Designing a small helical binder for PhoU

An arginine stood out on the target, a positive charge at the edge of a patch of leucine and isoleucine side chains, with a cluster of glutamates beyond. The target was PhoU, a phosphate-specific transport system accessory protein from Lentisphaerota.

The target sequence, possibly a single domain, was: MKRHFENEITYLKDAVLRLGSEVEEALSTAVSAAIGGNVEIAAKVIEHDNVIDQEEIRIEEECLKILALHQPMAGDLRYVIALLKMNNELERIGDLAANIAERALNLAEAPLIPADKFDFESMVNETRNMFRSALNSLVGQNSQMAAAVIRKDDEIDAMHSANFHKISRLIPAHPELSDYYLSILSVSRSLERIADCATNICEDVIYLEQGRIVRHTKNLLS

The 84-residue starting binder was: KKESKEVKKKLRKLLKFMVKRFSDDKITDDEFEKLRKGIKKYLRKLMKRYADDDDIEELLELLMFVLRVLVRRHRRRRRRRRRR

Predicted starting complex, target first:
Amino acid sequence: MKRHFENEITYLKDAVLRLGSEVEEALSTAVSAAIGGNVEIAAKVIEHDNVIDQEEIRIEEECLKILALHQPMAGDLRYVIALLKMNNELERIGDLAANIAERALNLAEAPLIPADKFDFESMVNETRNMFRSALNSLVGQNSQMAAAVIRKDDEIDAMHSANFHKISRLIPAHPELSDYYLSILSVSRSLERIADCATNICEDVIYLEQGRIVRHTKNLLS
Amino acid sequence: KKESKEVKKKLRKLLKFMVKRFSDDKITDDEFEKLRKGIKKYLRKLMKRYADDDDIEELLELLMFVLRVLVRRHRRRRRRRRRR
Repeated sequence: MKRHFENEITYLKDAVLRLGSEVEEALSTAVSAAIGGNVEIAAKVIEHDNVIDQEEIRIEEECLKILALHQPMAGDLRYVIALLKMNNELERIGDLAANIAERALNLAEAPLIPADKFDFESMVNETRNMFRSALNSLVGQNSQMAAAVIRKDDEIDAMHSANFHKISRLIPAHPELSDYYLSILSVSRSLERIADCATNICEDVIYLEQGRIVRHTKNLLS
Repeated sequence: KKESKEVKKKLRKLLKFMVKRFSDDKITDDEFEKLRKGIKKYLRKLMKRYADDDDIEELLELLMFVLRVLVRRHRRRRRRRRRR
């Protein structure tokens, strides 16, 4: 009984990590396709989101089966629920990656004048690094790495705020580029949300490693 | 402590009930909504009563999350049935 349950938990962790790798690749491809205006590659990312969705459903069903069959106690319950939460966060990141890919057509119509072209490469790179570090913190059970990811979120929030304010000035000055700038803002918001999902994964890593709930990580003001 | 132990026992039974009952293919949308609202109200009432008990508060939050998962699952299954 206990050995069978531990095998199921190991399977679940491995499945979550495999889904995480799929989502990380989808995010990388979506951003590259959107920036390059590659509508064909973007369409493939959008279509592949169905595969990500189906794997998330399969992991969800397995978690629920374990809860009903085993009724795990305190620590084991925390672990199953943490995997279920991480699974949900990964599917959300997959959806956000697909949303980014959907912006490729409008981003392909980038300004002819290079000075008018919006640059968000730093935000892209930092968000991808946060997500990769979140997954690595789960693999290594590294609460210090997870805490570093959570601290980084304020920087991503600030980047999005700066993008919003800059775009609010650019649209009136260049109304013919409104669709382009609004698409940039949409990508920027999606990146901010992906960073938030990465911090939620890291909260669960810290929760499992230290045996406590990190109640205030995203909402340090509460 | 005896009260805390009894509440934890009830919540474990509720977890099993929630997963098994809401996974039943024969549950109607009306039955689902009635049970969902009742369980949510019960969990929120206990959250207020046991706000200072870290163990019970944690368990209640975990059960609330499971309830949200079961609602999402039910809505997904309902959409598939309607497509026939």

Nothing here was measured: every structure was computed, and every effect on binding was judged from the predicted interface.

Helix 1 of the binder lay against the target's Leu64, Leu67, Ala68 and Gln71. Helix 3 ran from that target arginine, Arg78, across the hydrophobic patch to the glutamates. Each round mutated the running best, initially the starting design, and mutations were carried forward only where stated.

In round 1, with E57D in place, predicted binding was weaker than for the running best. The mutation shortened an acidic side chain on helix 3 and kept its charge. Neither Glu57 nor Asp57 touched the target consistently, so the contacts did not explain the loss.

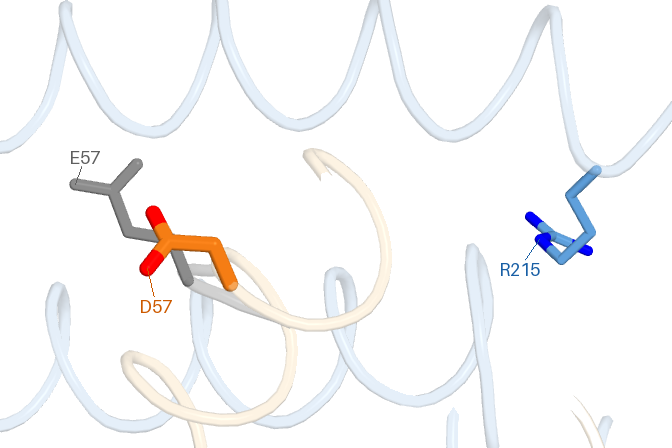
E57D is shown with the old side chain in gray, the new one in orange and the target's Arg215 in blue. Each close-up shows one of several predicted models, with close polar atoms joined by dashes; a bond that most other predictions lack is treated as absent in the text.

In round 2, L15E was predicted to weaken binding greatly. Leu15 on helix 1 had rested against the target's Leu67, whereas the glutamate found no lasting partner. The binder shifted, its Lys16 and Val19 lost their packing, and its Glu31 came close to the like-charged target Glu61. A charge was probably too costly to bury against leucine.

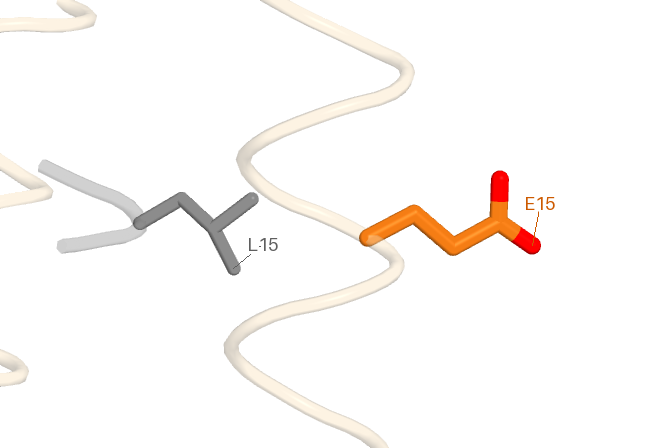
L15E is shown with the old binder laid onto the new pose and no target residue near enough to draw.

The E58A variant of round 3 was modelled to bind less tightly than the running best. Glu58 on helix 3 had formed a salt bridge with the target's Arg78 and a hydrogen bond with its Tyr207, packing against both. Alanine, short and uncharged, kept none of this, which likely explained the loss.

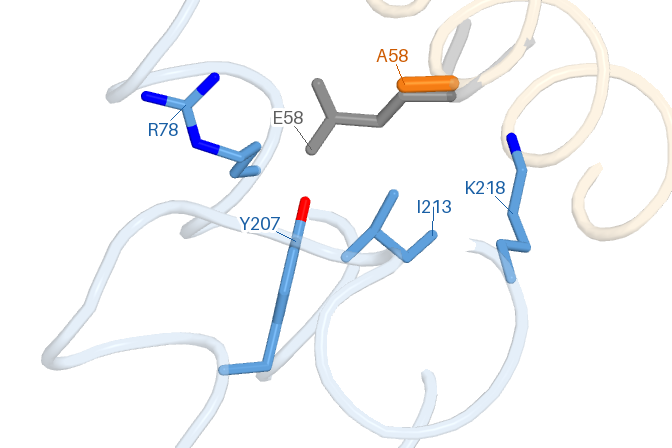
E58A is shown with the target's Arg78, Tyr207, Ile213 and Lys218.

Round 4 assessed L15V+E57A+E58D+F65M, and the variant was expected to bind far less strongly. It could not be placed reliably on the target. The mutations shortened the binder's Leu15 and Glu58 and removed the Phe65 ring, which had lain on the target's Ile81, Leu84 and Lys85. Any of the changes might have contributed.

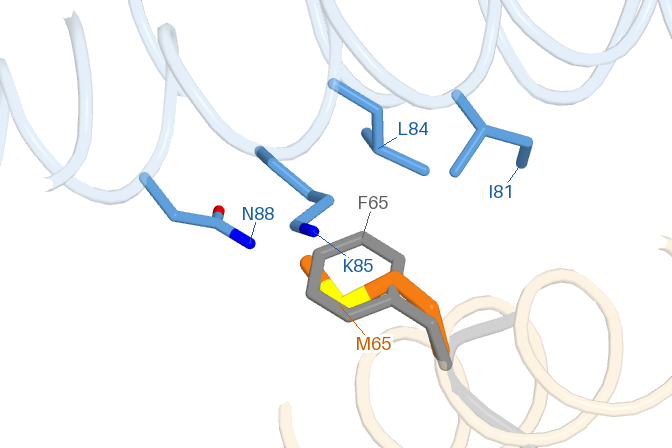
F65M is shown with the target's Ile81, Leu84, Lys85 and Asn88.

With V19P in round 5, computed binding was far weaker, and the binder's placement became uncertain. Val19 had fitted against the target's Leu64 and Ala68. Proline lacks the backbone amide hydrogen that a helix uses for hydrogen bonding, so it may have distorted helix 1.

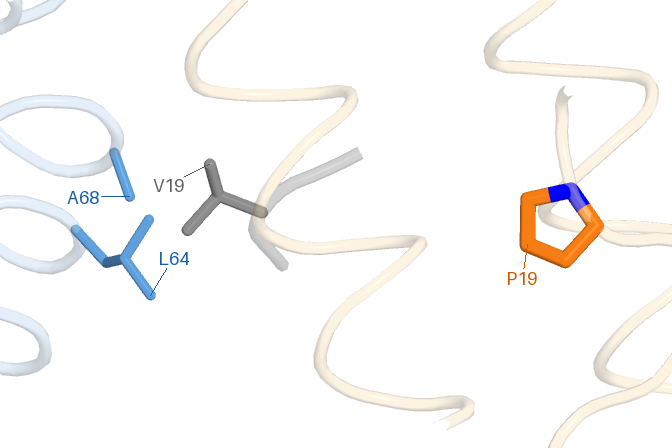
V19P is laid onto the earlier pose, beside the target's Leu64 and Ala68.

In round 6, R73W weakened predicted binding. Arg73 on helix 3 had made a salt bridge with the target's Glu61. Tryptophan hydrogen-bonded to Glu61 and spread over Glu60 and Leu64 as well, while packing appeared elsewhere along the target's Gln71 and Met73. The added contact apparently could not replace a positive charge beside acidic residues.

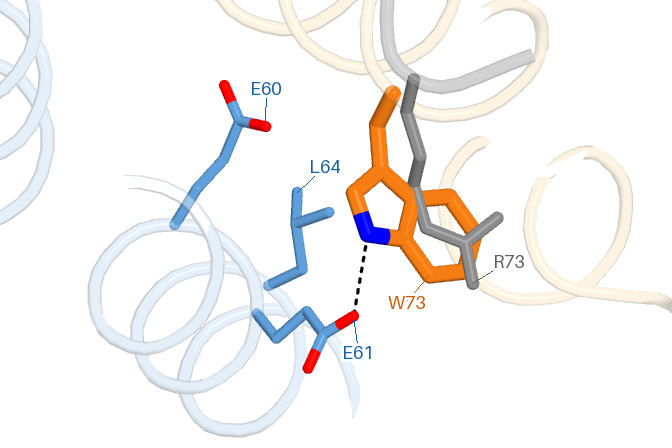
R73W is shown with the target's Glu60, Glu61 and Leu64.

The round 7 variant, E58Y+L59F+L62E+F65L, was predicted to bind less tightly. In a shifted pose, the salt bridge to the target's Arg78 passed from binder position 58 to Glu62, which lacked the old leucine's contact with target Ile81. Phe59 reached the target's Met73 and Leu77, but Leu65 retained only Ile81 of the ring's former partners. Thinner coverage of the hydrophobic patch was one possible cause.

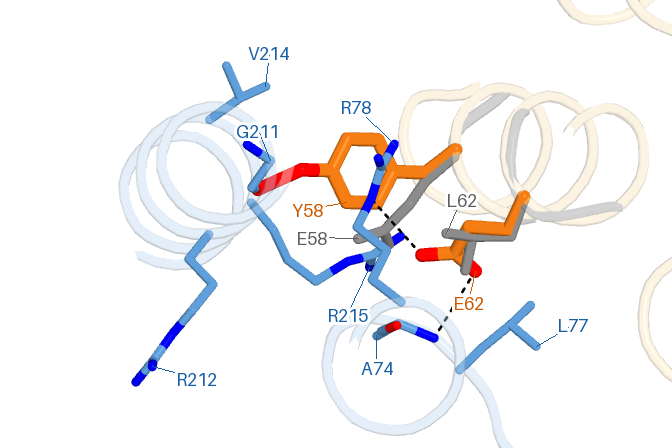
E58Y+L62E is shown near the target's Ala74, Leu77 and Arg78, with the old binder laid onto the new pose.

Round 8 tested Y42V+E57Q+F65Y+R73F, and modelled binding was much weaker. Binder positions 42, on helix 2, and 57 had no stable target contact before or after. Tyr65 kept the target's Ile81 and Lys85 but missed Leu84, and Phe73 lay on target Glu61 and Leu64 without a salt bridge. The lost charge was a plausible contributor, though no mutation was isolated.

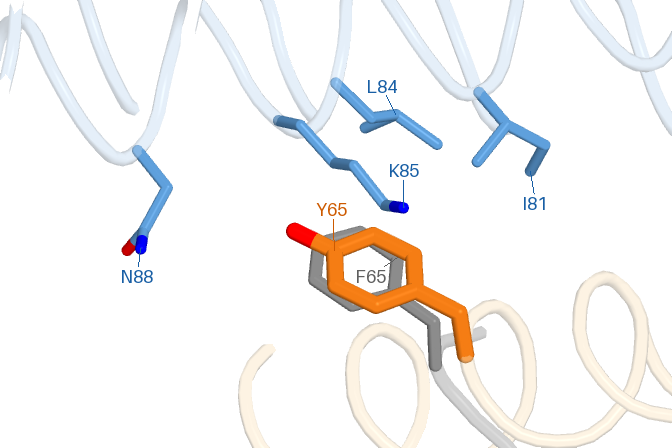
F65Y is shown with the target's Ile81, Leu84, Lys85 and Asn88.

With R73N in round 9, predicted binding was far weaker, and no dependable pose emerged. Asparagine had neither the charge nor the reach that arginine had brought to the target's Glu61. It also lacked tryptophan's broad packing surface, perhaps the reason this loss was larger.

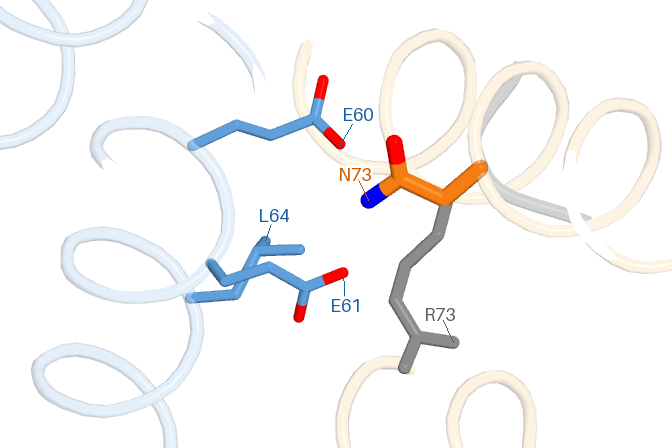
R73N is laid onto the earlier pose, beside the target's Glu60, Glu61 and Leu64.

In round 10, R12T+V19W+E58Q+V66W sharply weakened computed binding. The binder's position was too uncertain for new contacts to be read. Tryptophans in place of small valines may have crowded the surface around the target's Leu64, and Gln58 gave up the charge that had paired with target Arg78.

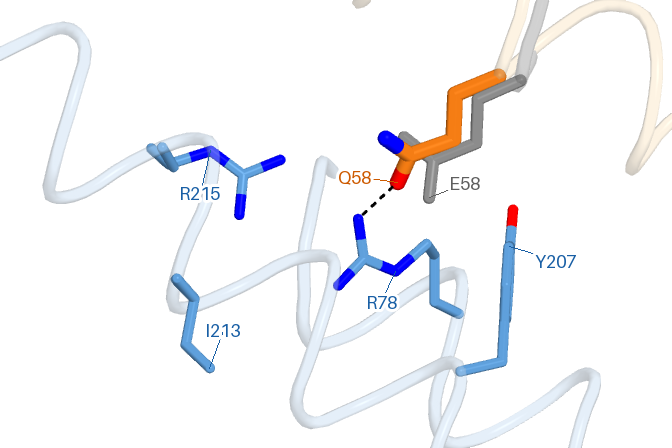
E58Q is shown with the target's Arg78, Tyr207, Ile213 and Arg215.

The R12N variant of round 11 was predicted to bind more tightly and became the running best. Arg12 on helix 1 had donated a hydrogen bond to the backbone of Gln71, in a target loop. Asn12 lost that bond and only grazed the target's Met73 and Leu77, so the contacts offered no clear reason for the gain.

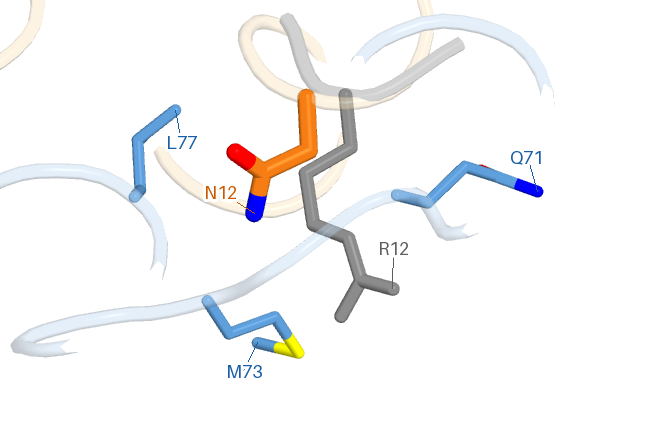
R12N is shown with the target's Gln71, Met73 and Leu77.

Round 12 assessed N12R+L59V+L62N+F65Y, and the variant was expected to bind more strongly, so all its mutations were carried forward. The restored Arg12 regained its bond to the target's Gln71 backbone and joined the binder's Val59 and Leu11 around target Met73. As a leucine, position 59 had only brushed the target's Leu77.

Further along helix 3, Asn62 kept its predecessor's packing on the target's Leu77 and Ile81 and added a hydrogen bond to Tyr207. Tyr65 covered target Ile81 as well as Leu84 and Lys85, the phenylalanine's partners in the preceding design. Polar groups may have suited this border of the hydrophobic patch, but no single mutation could be credited.

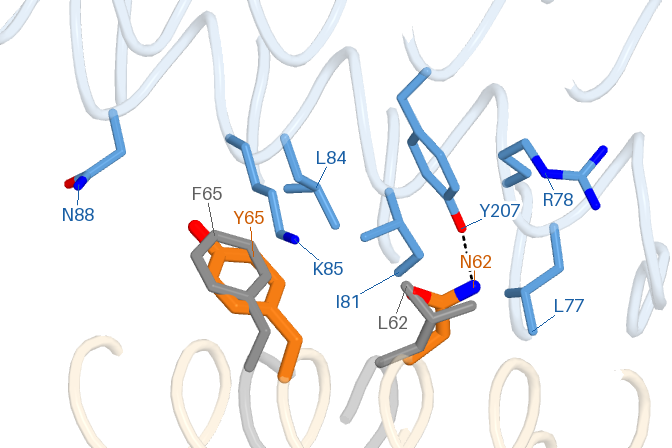
L62N+F65Y is shown with the target's Leu77, Arg78, Ile81, Leu84, Lys85, Asn88 and Tyr207.

With E33K in round 13, predicted binding was about the same as for the running best, and the mutation was not kept. Neither side chain at this helix 2 position engaged the target, which probably explained why reversing the charge mattered little.

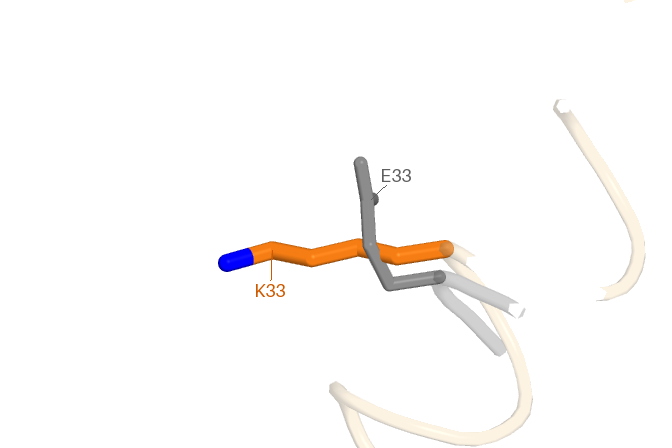
E33K is shown with no target residue near enough to draw.

In round 14, L15K+K16R+E58L+V59I greatly weakened modelled binding. Lys15 hydrogen-bonded to the backbone of the target's Pro72 but left Leu67, and Arg16 only skimmed target Gln71, where lysine had packed. Leu58 still touched the target's Arg78 and Tyr207 without the salt bridge or hydrogen bond, and Ile59 lost target Met73. Both helices gave up contacts, so the cause may have been shared.

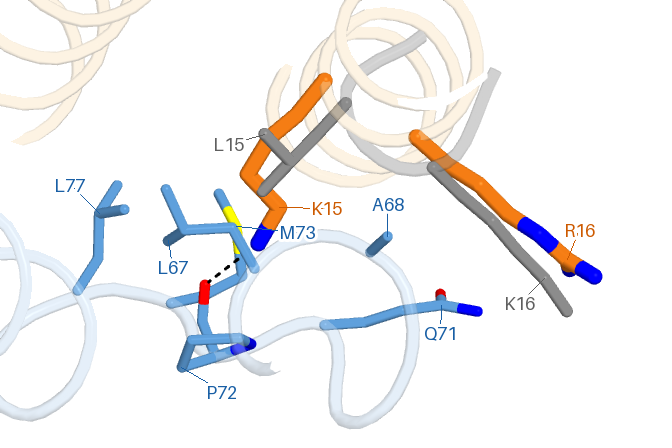
L15K+K16R is shown with the target's Leu67, Ala68, Gln71, Pro72, Met73 and Leu77.

The V66L variant of round 15 was computed to bind about as tightly as the running best and was not retained. Either side chain on helix 3 rested on the target's Leu67. The binder's Leu15 replaced Leu11 against target Met73, and its Val69 lost target Leu64. The slightly larger hydrophobic residue seemed to be accommodated without net benefit.

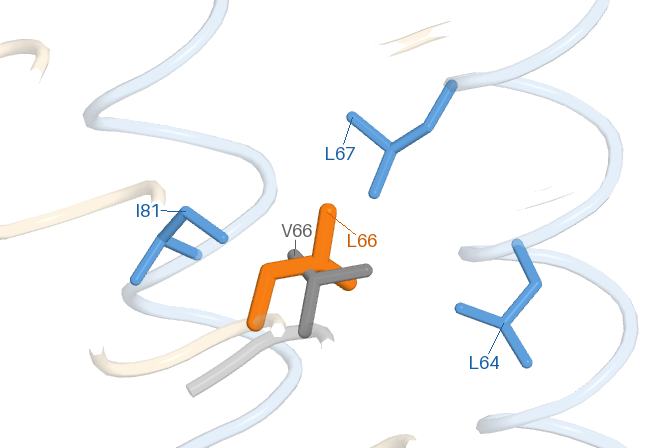
V66L is shown with the target's Leu64, Leu67 and Ile81.

Round 16 tested R73Y, and the variant was predicted to bind less strongly. Tyrosine lay against the target's Glu61 and Leu64 but could not keep arginine's salt bridge. Elsewhere, the binder's Arg76 paired with target Glu56, and its Tyr65 lost target Leu84. Again, an aromatic ring seemed a poor substitute for the charge.

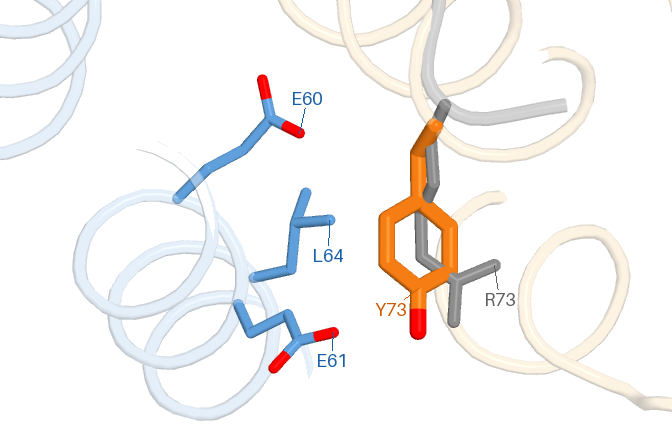
R73Y is shown with the target's Glu60, Glu61 and Leu64.

With V19I+K48R+D53N+N62L in round 17, predicted binding was far weaker. Leu62 kept the packing on the target's Leu77 and Ile81 but lost the hydrogen bond to Tyr207. Ile19 extended to target Leu67 as the binder's Val66 left it. Binder positions 48, on helix 2, and 53, in a loop, had no lasting target contact. The missing bond or crowding by isoleucine might have mattered, but neither was tested alone.

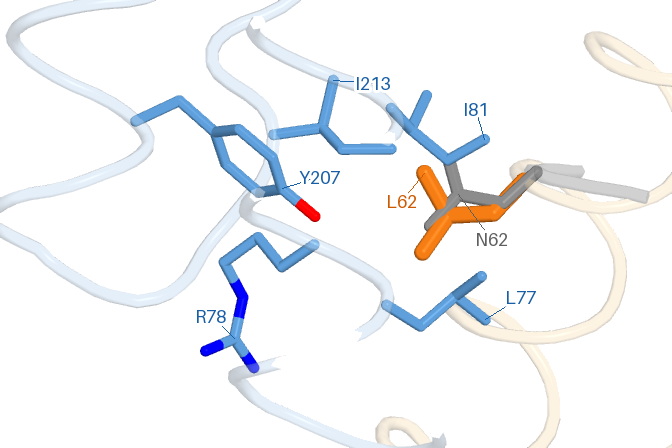
N62L is shown with the target's Leu77, Arg78, Ile81, Tyr207 and Ile213.

The best design overall came from round 12. With Arg12 restored, it differed from the start only by L59V+L62N+F65Y, which together gave far stronger predicted binding and a confidently modelled interface.

Its sequence was: KKESKEVKKKLRKLLKFMVKRFSDDKITDDEFEKLRKGIKKYLRKLMKRYADDDDIEEVLENLMYVLRVLVRRHRRRRRRRRRR

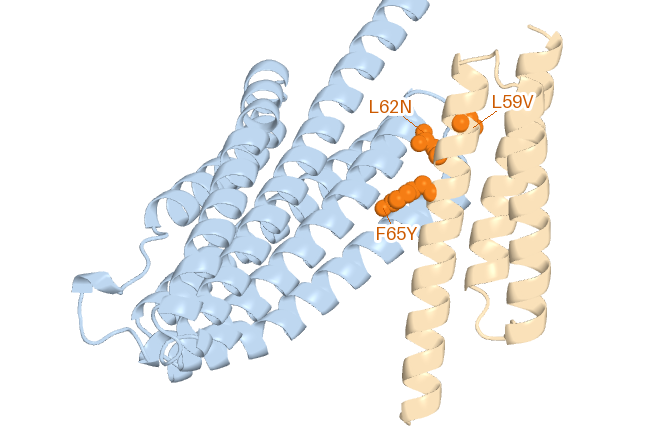
The final complex is shown with the target in pale blue, the binder in pale orange and side chains that differ from the start as orange spheres.

The predictions favored a hydrophobic center with complementary charges at either end. In the center, the binder's Leu15, Val19, Val66, Val69 and Leu70 covered the surface around the target's Leu64 and Leu67. At one end, binder position 58 did best as a glutamate reaching the target's Arg78 and Tyr207. At the other, position 73 did best as an arginine facing target Glu61, with Arg76 pairing with target Glu60. The binder's Val59, Asn62 and Tyr65 were favored as a set, supplying a small hydrophobic group at the target's Met73, a hydrogen bond to its Tyr207 and a ring over its Ile81, Leu84 and Lys85.

The predictions disfavored a charge at binder position 15, proline at 19, aspartate at 57, loss of the acid at 58 and a neutral residue at 73, even one that touched more of the target.